Engineer: The target is an N-acetyltransferase from a Chloroflexota bacterium, possibly a single domain of it.

Target sequence: MNDTPGEGPRIVDAPDAGRYEARLDGQLVGFSEYRLRQDRIIFVHTVVLPEFEGRGFGSRLAAGALDDARARGLSVVPRCPFIAAYIRGHPAYADLVSGSAGEGPAQPAVD

Starting nanobody, numbered sequentially along the chain: DVQLQASGGGSVQAGGSLRLSCVASQNIASFAVIGWYRQVPGSQRERVALISGDLILYAGSVEGRFTISRDNAKNSIYLQMNNLKPEDSAVYYCRAIQSGEYWGQGTQVTVSS

This is the structural model for those sequences.
């Protein structure tokens, strides 16, 4: 079944608005606001619109945003309670949160 | 080891369409993430579209114009690129993530006004 990926909401990164959006048939169904830094992404607020609540769209939005953060090599600062709770329930994402290590690229120089 | 071969690039006028293909050497259903990136010389590669499980993610700059799809039987993903703009000109790469990451060689897309 190679056309199933379009059944649920798709995730769109909207950097001009500072958020990931979940869209179903072009309709916005939810979003997760973020602040992007050089090596990390800070999730601040997540909303699923009321008419779309209870359908798992918030979880799909969180999964999509976290998968994208991993693919971009970003660490995650989950100030958004929804994202934080999602990570607690899905330990595979826990390693992203340690990225506030903030260490510079360490160029231990040539020693 | 995973090999990815991207093809389908070319030159088109603004408003035109192209379809990119990427064939993997193994079952694409096994990848945690697979998708398309693009790079303009002097810039970092930027994410265009990804598939993660049954989730699809697009960069906002291409949403509504580009469509990513996959065909598991052919171990392939595709990028249908409609209403192309000059700023879409770039080398397009496919990328897969499993335990490590794998990149295909790029395919050039050139959109002239």
């Amino acid at each position: 079944m190679n056309d199933t990926p379009g059944e649920g909401p798709r995730i769109v990164d909207a950097p001009d608005a500072g958020r990931y959006e979940a869209r179903l048939d072009g309709q916005l169904v939810g979003f997760s606001e973020y602040r992007l830094r050089q090596d990390r992404i800070i999730f601040v607020h997540t909303v699923v619109l009321p008419e779309f609540e209870g359908r798992g769209f918030g979880s799909r939005l969180a999964a999509g945003a976290l998968d994208d953060a991993r693919a971009r090599g970003l660490s995650v600062v989950p100030r958004c309670p929804f994202i934080a709770a999602y990570i607690r329930g899905h330990p595979a994402y826990a390693d992203l949160v340690s990225g506030s290590a903030g260490e510079g690229p360490a160029q231990p120089a040539v020693d | 080891d995973v090999q990815l071969q991207a093809s389908g690039g070319g030159s088109v006028q603004a408003g035109g369409s192209l379809r990119l293909s990427c064939v993997a050497s193994q079952n694409i259903a096994s990848f945690a993430v697979i998708g398309w990136y693009r790079q303009v010389p002097g810039s970092q590669r930027e994410r265009v579209a990804l598939i993660s499980g049954d989730l699809i993610l697009y960069a906002g700059s291409v949403e509504g114009r580009f469509t990513i799809s996959r065909d598991n039987a052919k171990n392939s993903i595709y990028l249908q690129m409609n209403n192309l703009k000059p700023e879409d000109s770039a080398v397009y790469y496919c990328r897969a993530i499993q335990s490590g990451e794998y990149w295909g060689q790029g395919t050039q897309v050139t959109v002239s006004s």

Analyst: All structures and binding outcomes here are computed, not measured.

Engineer: The first step changes the binder's leucine 55 to phenylalanine and isoleucine 97 to arginine. True or false: predicted binding falls below that of the starting design, our baseline.

Analyst: True, far below. Leu55 in CDR2 rests against the target's helical Arg60 and Ala63, and Ile97 in CDR3 against its Ala71. The variant has no reliable pose. Larger side chains may crowd these spots, but neither mutation can be singled out.

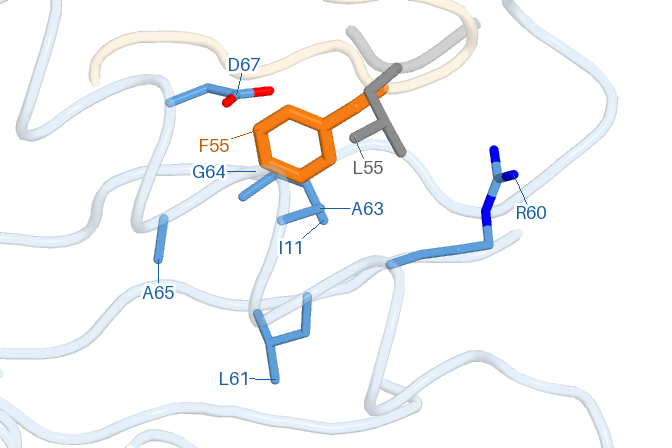
Leucine 55 to phenylalanine, overlaid on the earlier pose near target Arg60 and Ala63, with the old side chain gray, the new one orange and target residues blue. The close-ups each come from a single predicted structure, whose polar contacts are dashed; a bond that most other predictions lack is treated as absent in the text.

Engineer: Any predicted benefit from aspartate 54 to serine?

Analyst: None, it is a large liability. Asp54 in CDR2 forms a salt bridge with the target's Arg60. Serine, shorter and uncharged, hardly reaches that arginine, which probably explains the loss.

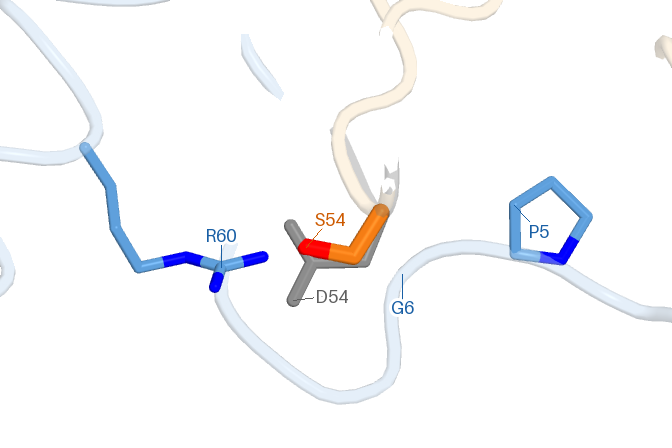
Aspartate 54 to serine, with target Pro5, Gly6 and Arg60.

Engineer: With aspartate 54 to isoleucine, does the modelled binder attach better?

Analyst: No, much less well. The salt bridge disappears and the binder docks differently, with Ile54 making a backbone hydrogen bond to the target's Pro78 and lying against its Arg79, Pro81 and Ala84. These contacts evidently do not make up for the original arrangement.

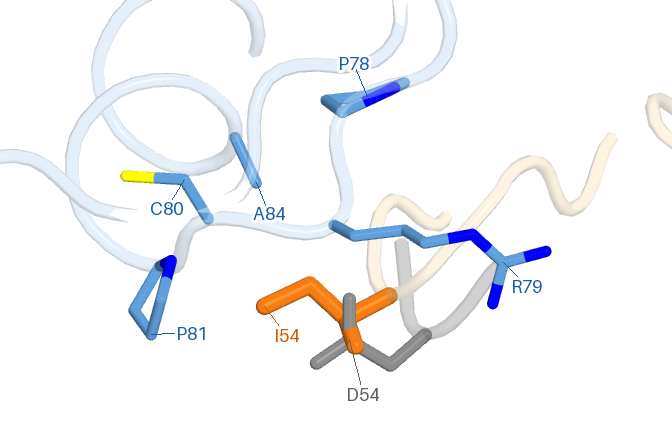
Aspartate 54 to isoleucine, with the old binder overlaid on the new pose near target Pro78, Arg79, Pro81 and Ala84.

Engineer: What is the expected effect of aspartate 54 to tyrosine?

Analyst: It is expected to diminish binding sharply. Tyr54 makes a backbone hydrogen bond with the target's Gly6 but gives up the salt bridge to Arg60. Small polar, aliphatic and aromatic replacements all lose, suggesting that the negative charge matters.

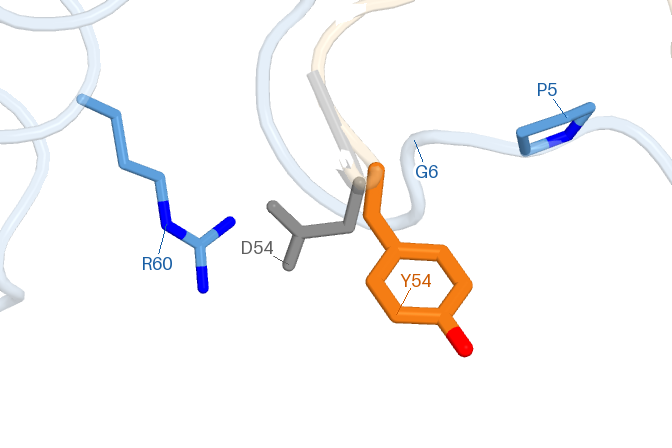
Aspartate 54 to tyrosine, with target Pro5, Gly6 and Arg60.

Engineer: Is the binder improved by leucine 55 to asparagine?

Analyst: It appears not; predicted binding is far worse. Asn55 hydrogen-bonds to the target's Arg60, including its backbone, but loses leucine's packing against Arg60 and Ala63. This patch seems to reward nonpolar contact more than hydrogen bonds, which water can also supply.

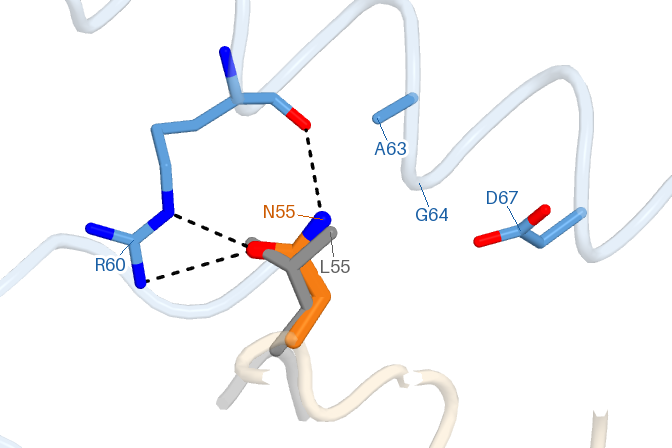
Leucine 55 to asparagine, with target Arg60, Ala63, Gly64 and Asp67.

Engineer: Should I expect leucine 57 to isoleucine to leave binding intact, or change it?

Analyst: Expect a change for the better, and this becomes the baseline. Leu57 in CDR2 touches the target's Ile11, Tyr20 and Asp68. Ile57 keeps Ile11 and Asp68 but trades Tyr20 for Gly64, while the binder's Asp54 gains a hydrogen bond from its backbone to Arg60. Branching closer to the backbone may fit better between the target's strand and helix.

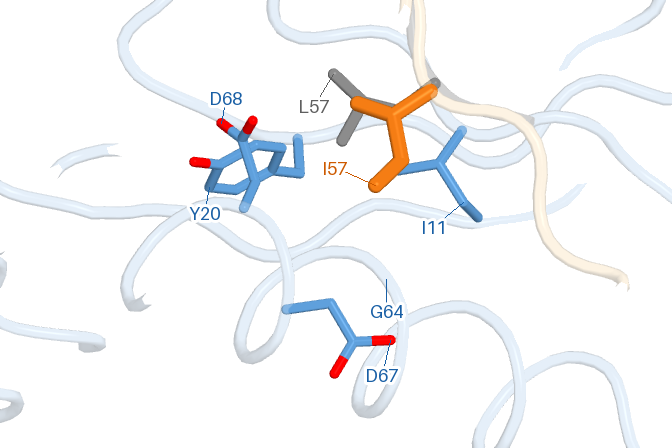
Leucine 57 to isoleucine, with target Ile11, Tyr20, Gly64 and Asp68.

Engineer: True or false: with alanine 29 to leucine, predicted binding is weaker than the baseline's.

Analyst: False, it is stronger, so Leu29 is carried forward. Neither residue at this CDR1 position makes lasting contact with the target. Elsewhere, the binder's Arg70 now leans on the target's Asp3, but the contacts do not really explain the gain.

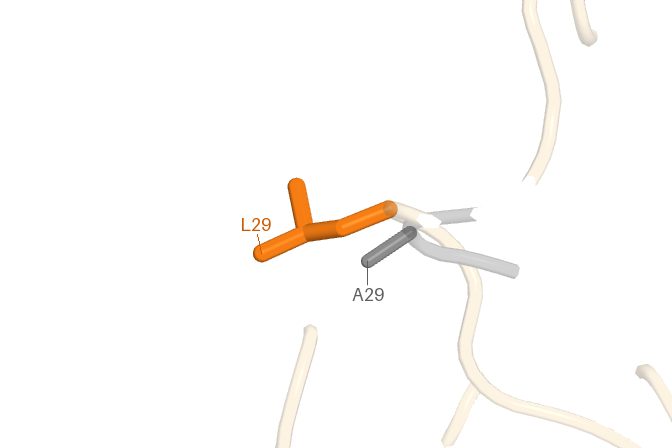
Alanine 29 to leucine, with no target residue close enough to draw.

Engineer: Any predicted benefit from isoleucine 51 to lysine together with serine 52 to glutamate?

Analyst: None, the pair is a severe liability. In CDR2, Ile51 lies against the target's Pro5, and Ser52 touches and hydrogen-bonds to its Asp67. The variant finds no convincing pose. Glutamate could repel Asp67 and lysine could spoil a nonpolar contact, but their effects cannot be separated.

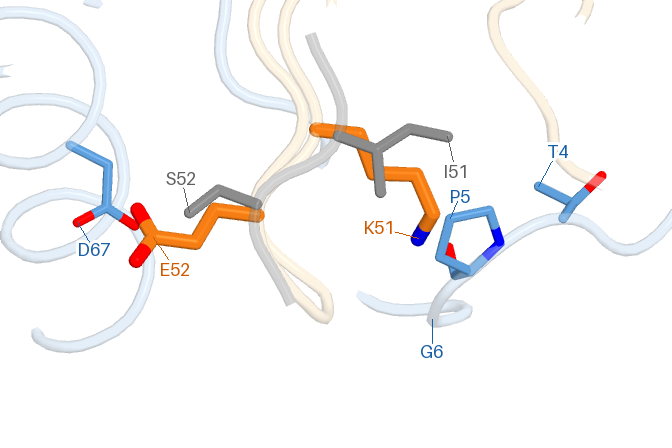
Serine 52 to glutamate and isoleucine 51 to lysine, overlaid on the earlier pose near target Pro5 and Asp67.

Engineer: On the current baseline, does aspartate 54 to serine make the modelled binder attach better?

Analyst: No, less well. Asp54 offers the target's Arg60 both a salt bridge and a hydrogen bond from its backbone, whereas Ser54 only grazes Arg60 and Pro5. The penalty is milder than before, but aspartate stays.

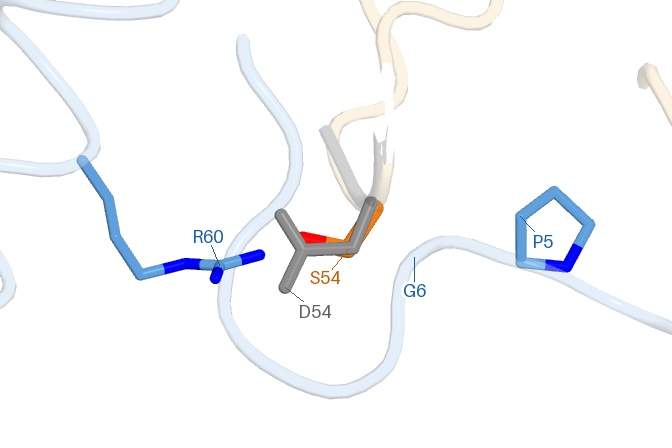
Aspartate 54 to serine, with target Pro5, Gly6 and Arg60.

Engineer: What is the expected effect of isoleucine 56 to serine plus alanine 59 to aspartate?

Analyst: They are expected to enhance binding, and both join the baseline. Both sit in CDR2. Ser56 gives up isoleucine's packing on the target's Pro5 but keeps the backbone hydrogen bond with Ile11. Ala59 only brushes the target's Val12 and Asp13, and Asp59 puts a like charge near Asp13, normally unfavorable.

In the binder's framework, Thr67 and the backbone of Phe66 gain hydrogen bonds to the target's Arg10, while Asn72 loses one to its Asp3. The new bonds may outweigh the costs, though neither mutation can claim the credit alone.

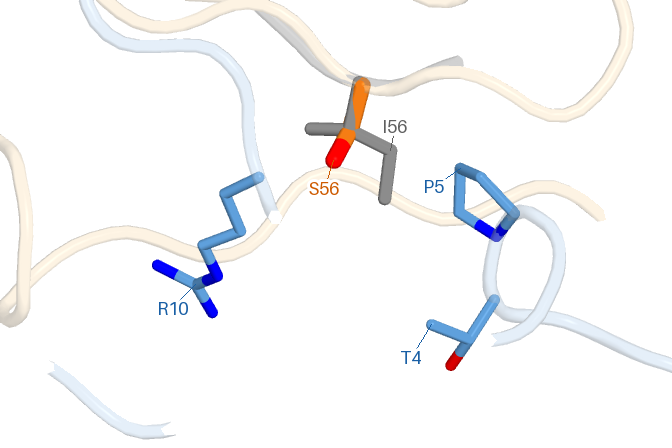
Isoleucine 56 to serine, with target Thr4, Pro5 and Arg10.

Engineer: Is the binder improved by serine 56 to tyrosine with isoleucine 57 to serine?

Analyst: It appears not; predicted binding drops steeply, with no dependable pose. In the baseline, Ser56 pairs backbones with the target's Ile11, and Ile57 nestles against Ile11, Gly64 and Asp68. Added bulk at 56, lost packing at 57, or both could be responsible.

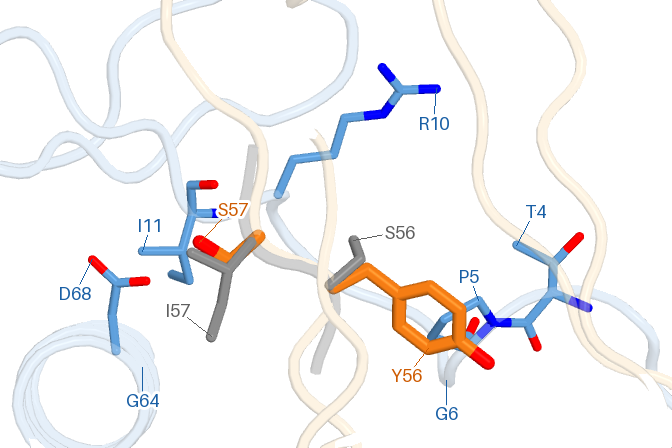
Isoleucine 57 to serine and serine 56 to tyrosine, overlaid on the earlier pose near target Arg10, Ile11, Gly64 and Asp68.

Engineer: Should I expect tyrosine 58 to histidine to leave binding intact, or change it?

Analyst: Expect a change for the worse. Tyr58 in CDR2 lies against the target's Arg10 and forms backbone hydrogen bonds with its Ile11 and Asp13. His58 keeps all of these, so the contacts alone do not account for the decline. Tyrosine's larger, electron-rich ring may suit arginine better.

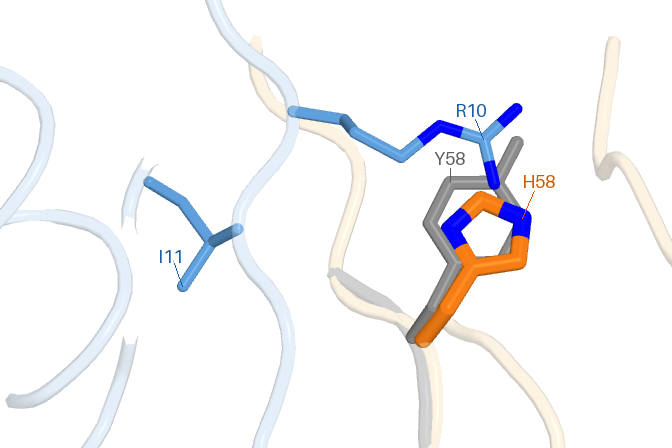
Tyrosine 58 to histidine, with target Arg10 and Ile11.

Engineer: True or false: with tyrosine 58 to arginine, predicted binding no longer matches the baseline's.

Analyst: True, it is far weaker, and no trustworthy pose emerges. The mutation removes the ring lying on the target's Arg10 and would put a positive charge beside it. Along with the histidine result, that suggests a preference for a large, neutral aromatic.

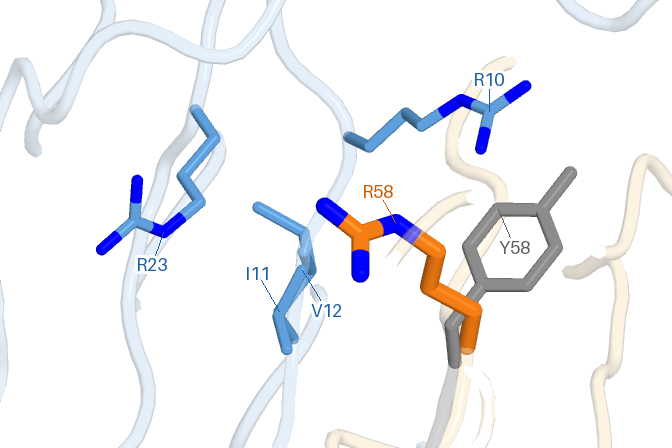
Tyrosine 58 to arginine, overlaid on the earlier pose near target Arg10, Ile11, Val12 and Arg23.

Engineer: Any predicted benefit from leucine 55 to glutamate with arginine 95 to leucine?

Analyst: None, they do great harm, and the pose becomes uncertain. Glutamate puts a charge where Leu55 covers the target's Arg60 and Ala63. Leucine's side chain cannot make the hydrogen bond that Arg95 in CDR3 donates to the backbone of the target's Ala71. Either could contribute.

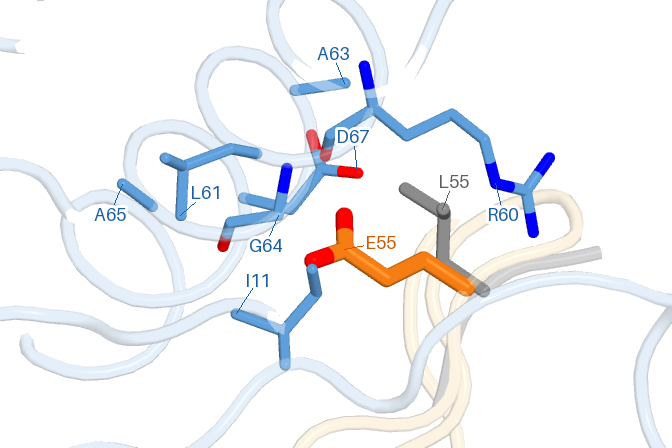
Leucine 55 to glutamate, overlaid on the earlier pose near target Arg60, Ala63 and Asp67.

Engineer: After serine 52 to tyrosine, does the modelled binder attach better?

Analyst: No, far less well. Ser52 sits against the target's Asp67 and hydrogen-bonds to it, while the tyrosine variant has no credible pose. Tyrosine also carries a hydroxyl, but on a long ring, so the likely problem is room.

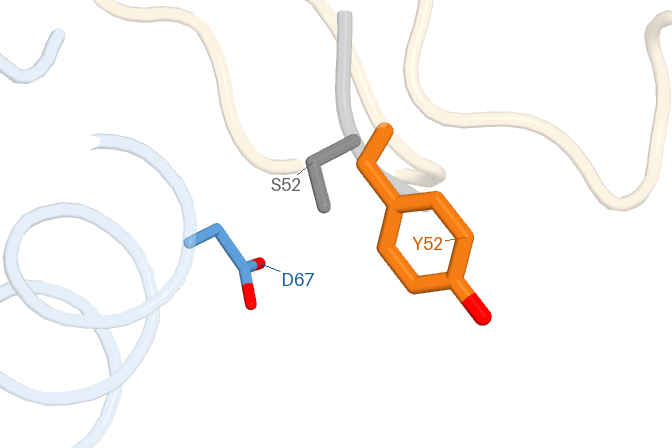
Serine 52 to tyrosine, overlaid on the earlier pose near target Asp67.

Engineer: What is the expected effect of aspartate 54 to serine with leucine 55 to alanine?

Analyst: They are expected to diminish binding, so the baseline stands. Here Asp54 hydrogen-bonds through its backbone to the target's Gly6 and Arg60, and Leu55 covers Arg60 and Ala63. Ser54 merely skims Arg60 and Ala63, and Ala55 scarcely reaches Ile11, Arg60 and Gly64. New packing of the binder's Val33 on the target's Asp67 apparently does not compensate. Serine alone loses on earlier baselines, so alanine's share is unclear.

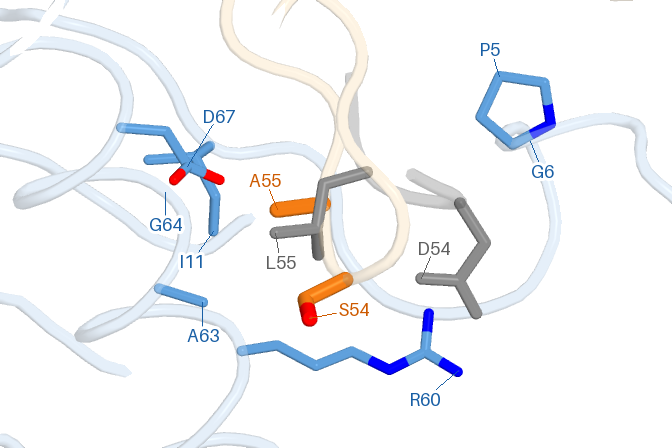
Leucine 55 to alanine and aspartate 54 to serine, with target Gly6, Ile11, Arg60, Ala63 and Gly64.

Engineer: Which design is best overall?

Analyst: The one carrying alanine 29 to leucine, isoleucine 56 to serine, leucine 57 to isoleucine and alanine 59 to aspartate. It is predicted to bind far better than the start, with a confidently modelled interface.

Final sequence: DVQLQASGGGSVQAGGSLRLSCVASQNILSFAVIGWYRQVPGSQRERVALISGDLSIYDGSVEGRFTISRDNAKNSIYLQMNNLKPEDSAVYYCRAIQSGEYWGQGTQVTVSS

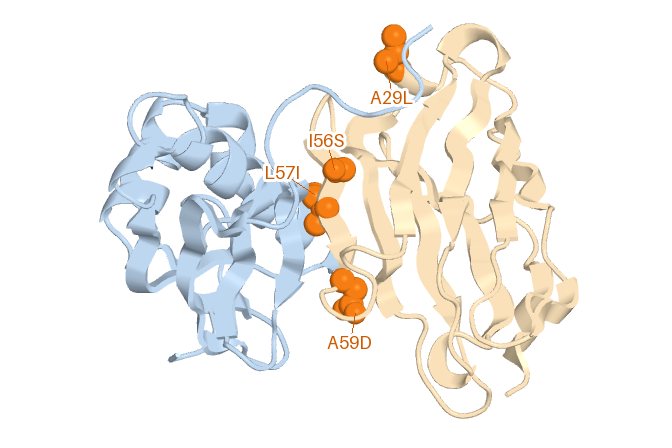
The whole final complex, with the target pale blue, the binder pale orange and side chains that differ from the start as orange spheres.

Engineer: What does this target want from a binder?

Analyst: The predictions favor CDR2 and nearby framework running along the target's strand from Arg10 to Asp13, held by backbone hydrogen bonds from binder positions 56, 58 and 60. Side chains matter too: a small hydrogen-bonding serine at 52 for the target's Asp67, leucine at 55 for Arg60 and Ala63, isoleucine at 57 for Ile11 and Gly64, and tyrosine at 58 for Arg10. Aspartate beats every replacement tried at 54, although its salt bridge with Arg60 is not evident in the final model.

Around that core, the binder's Arg47 forms salt bridges with the target's Asp13 and Asp68, while its Arg95 and Ile97 meet Ala71, though none is tested alone. The predictions argue against bulk at 52, losing aspartate at 54, a polar residue at 55, and histidine or especially arginine at 58.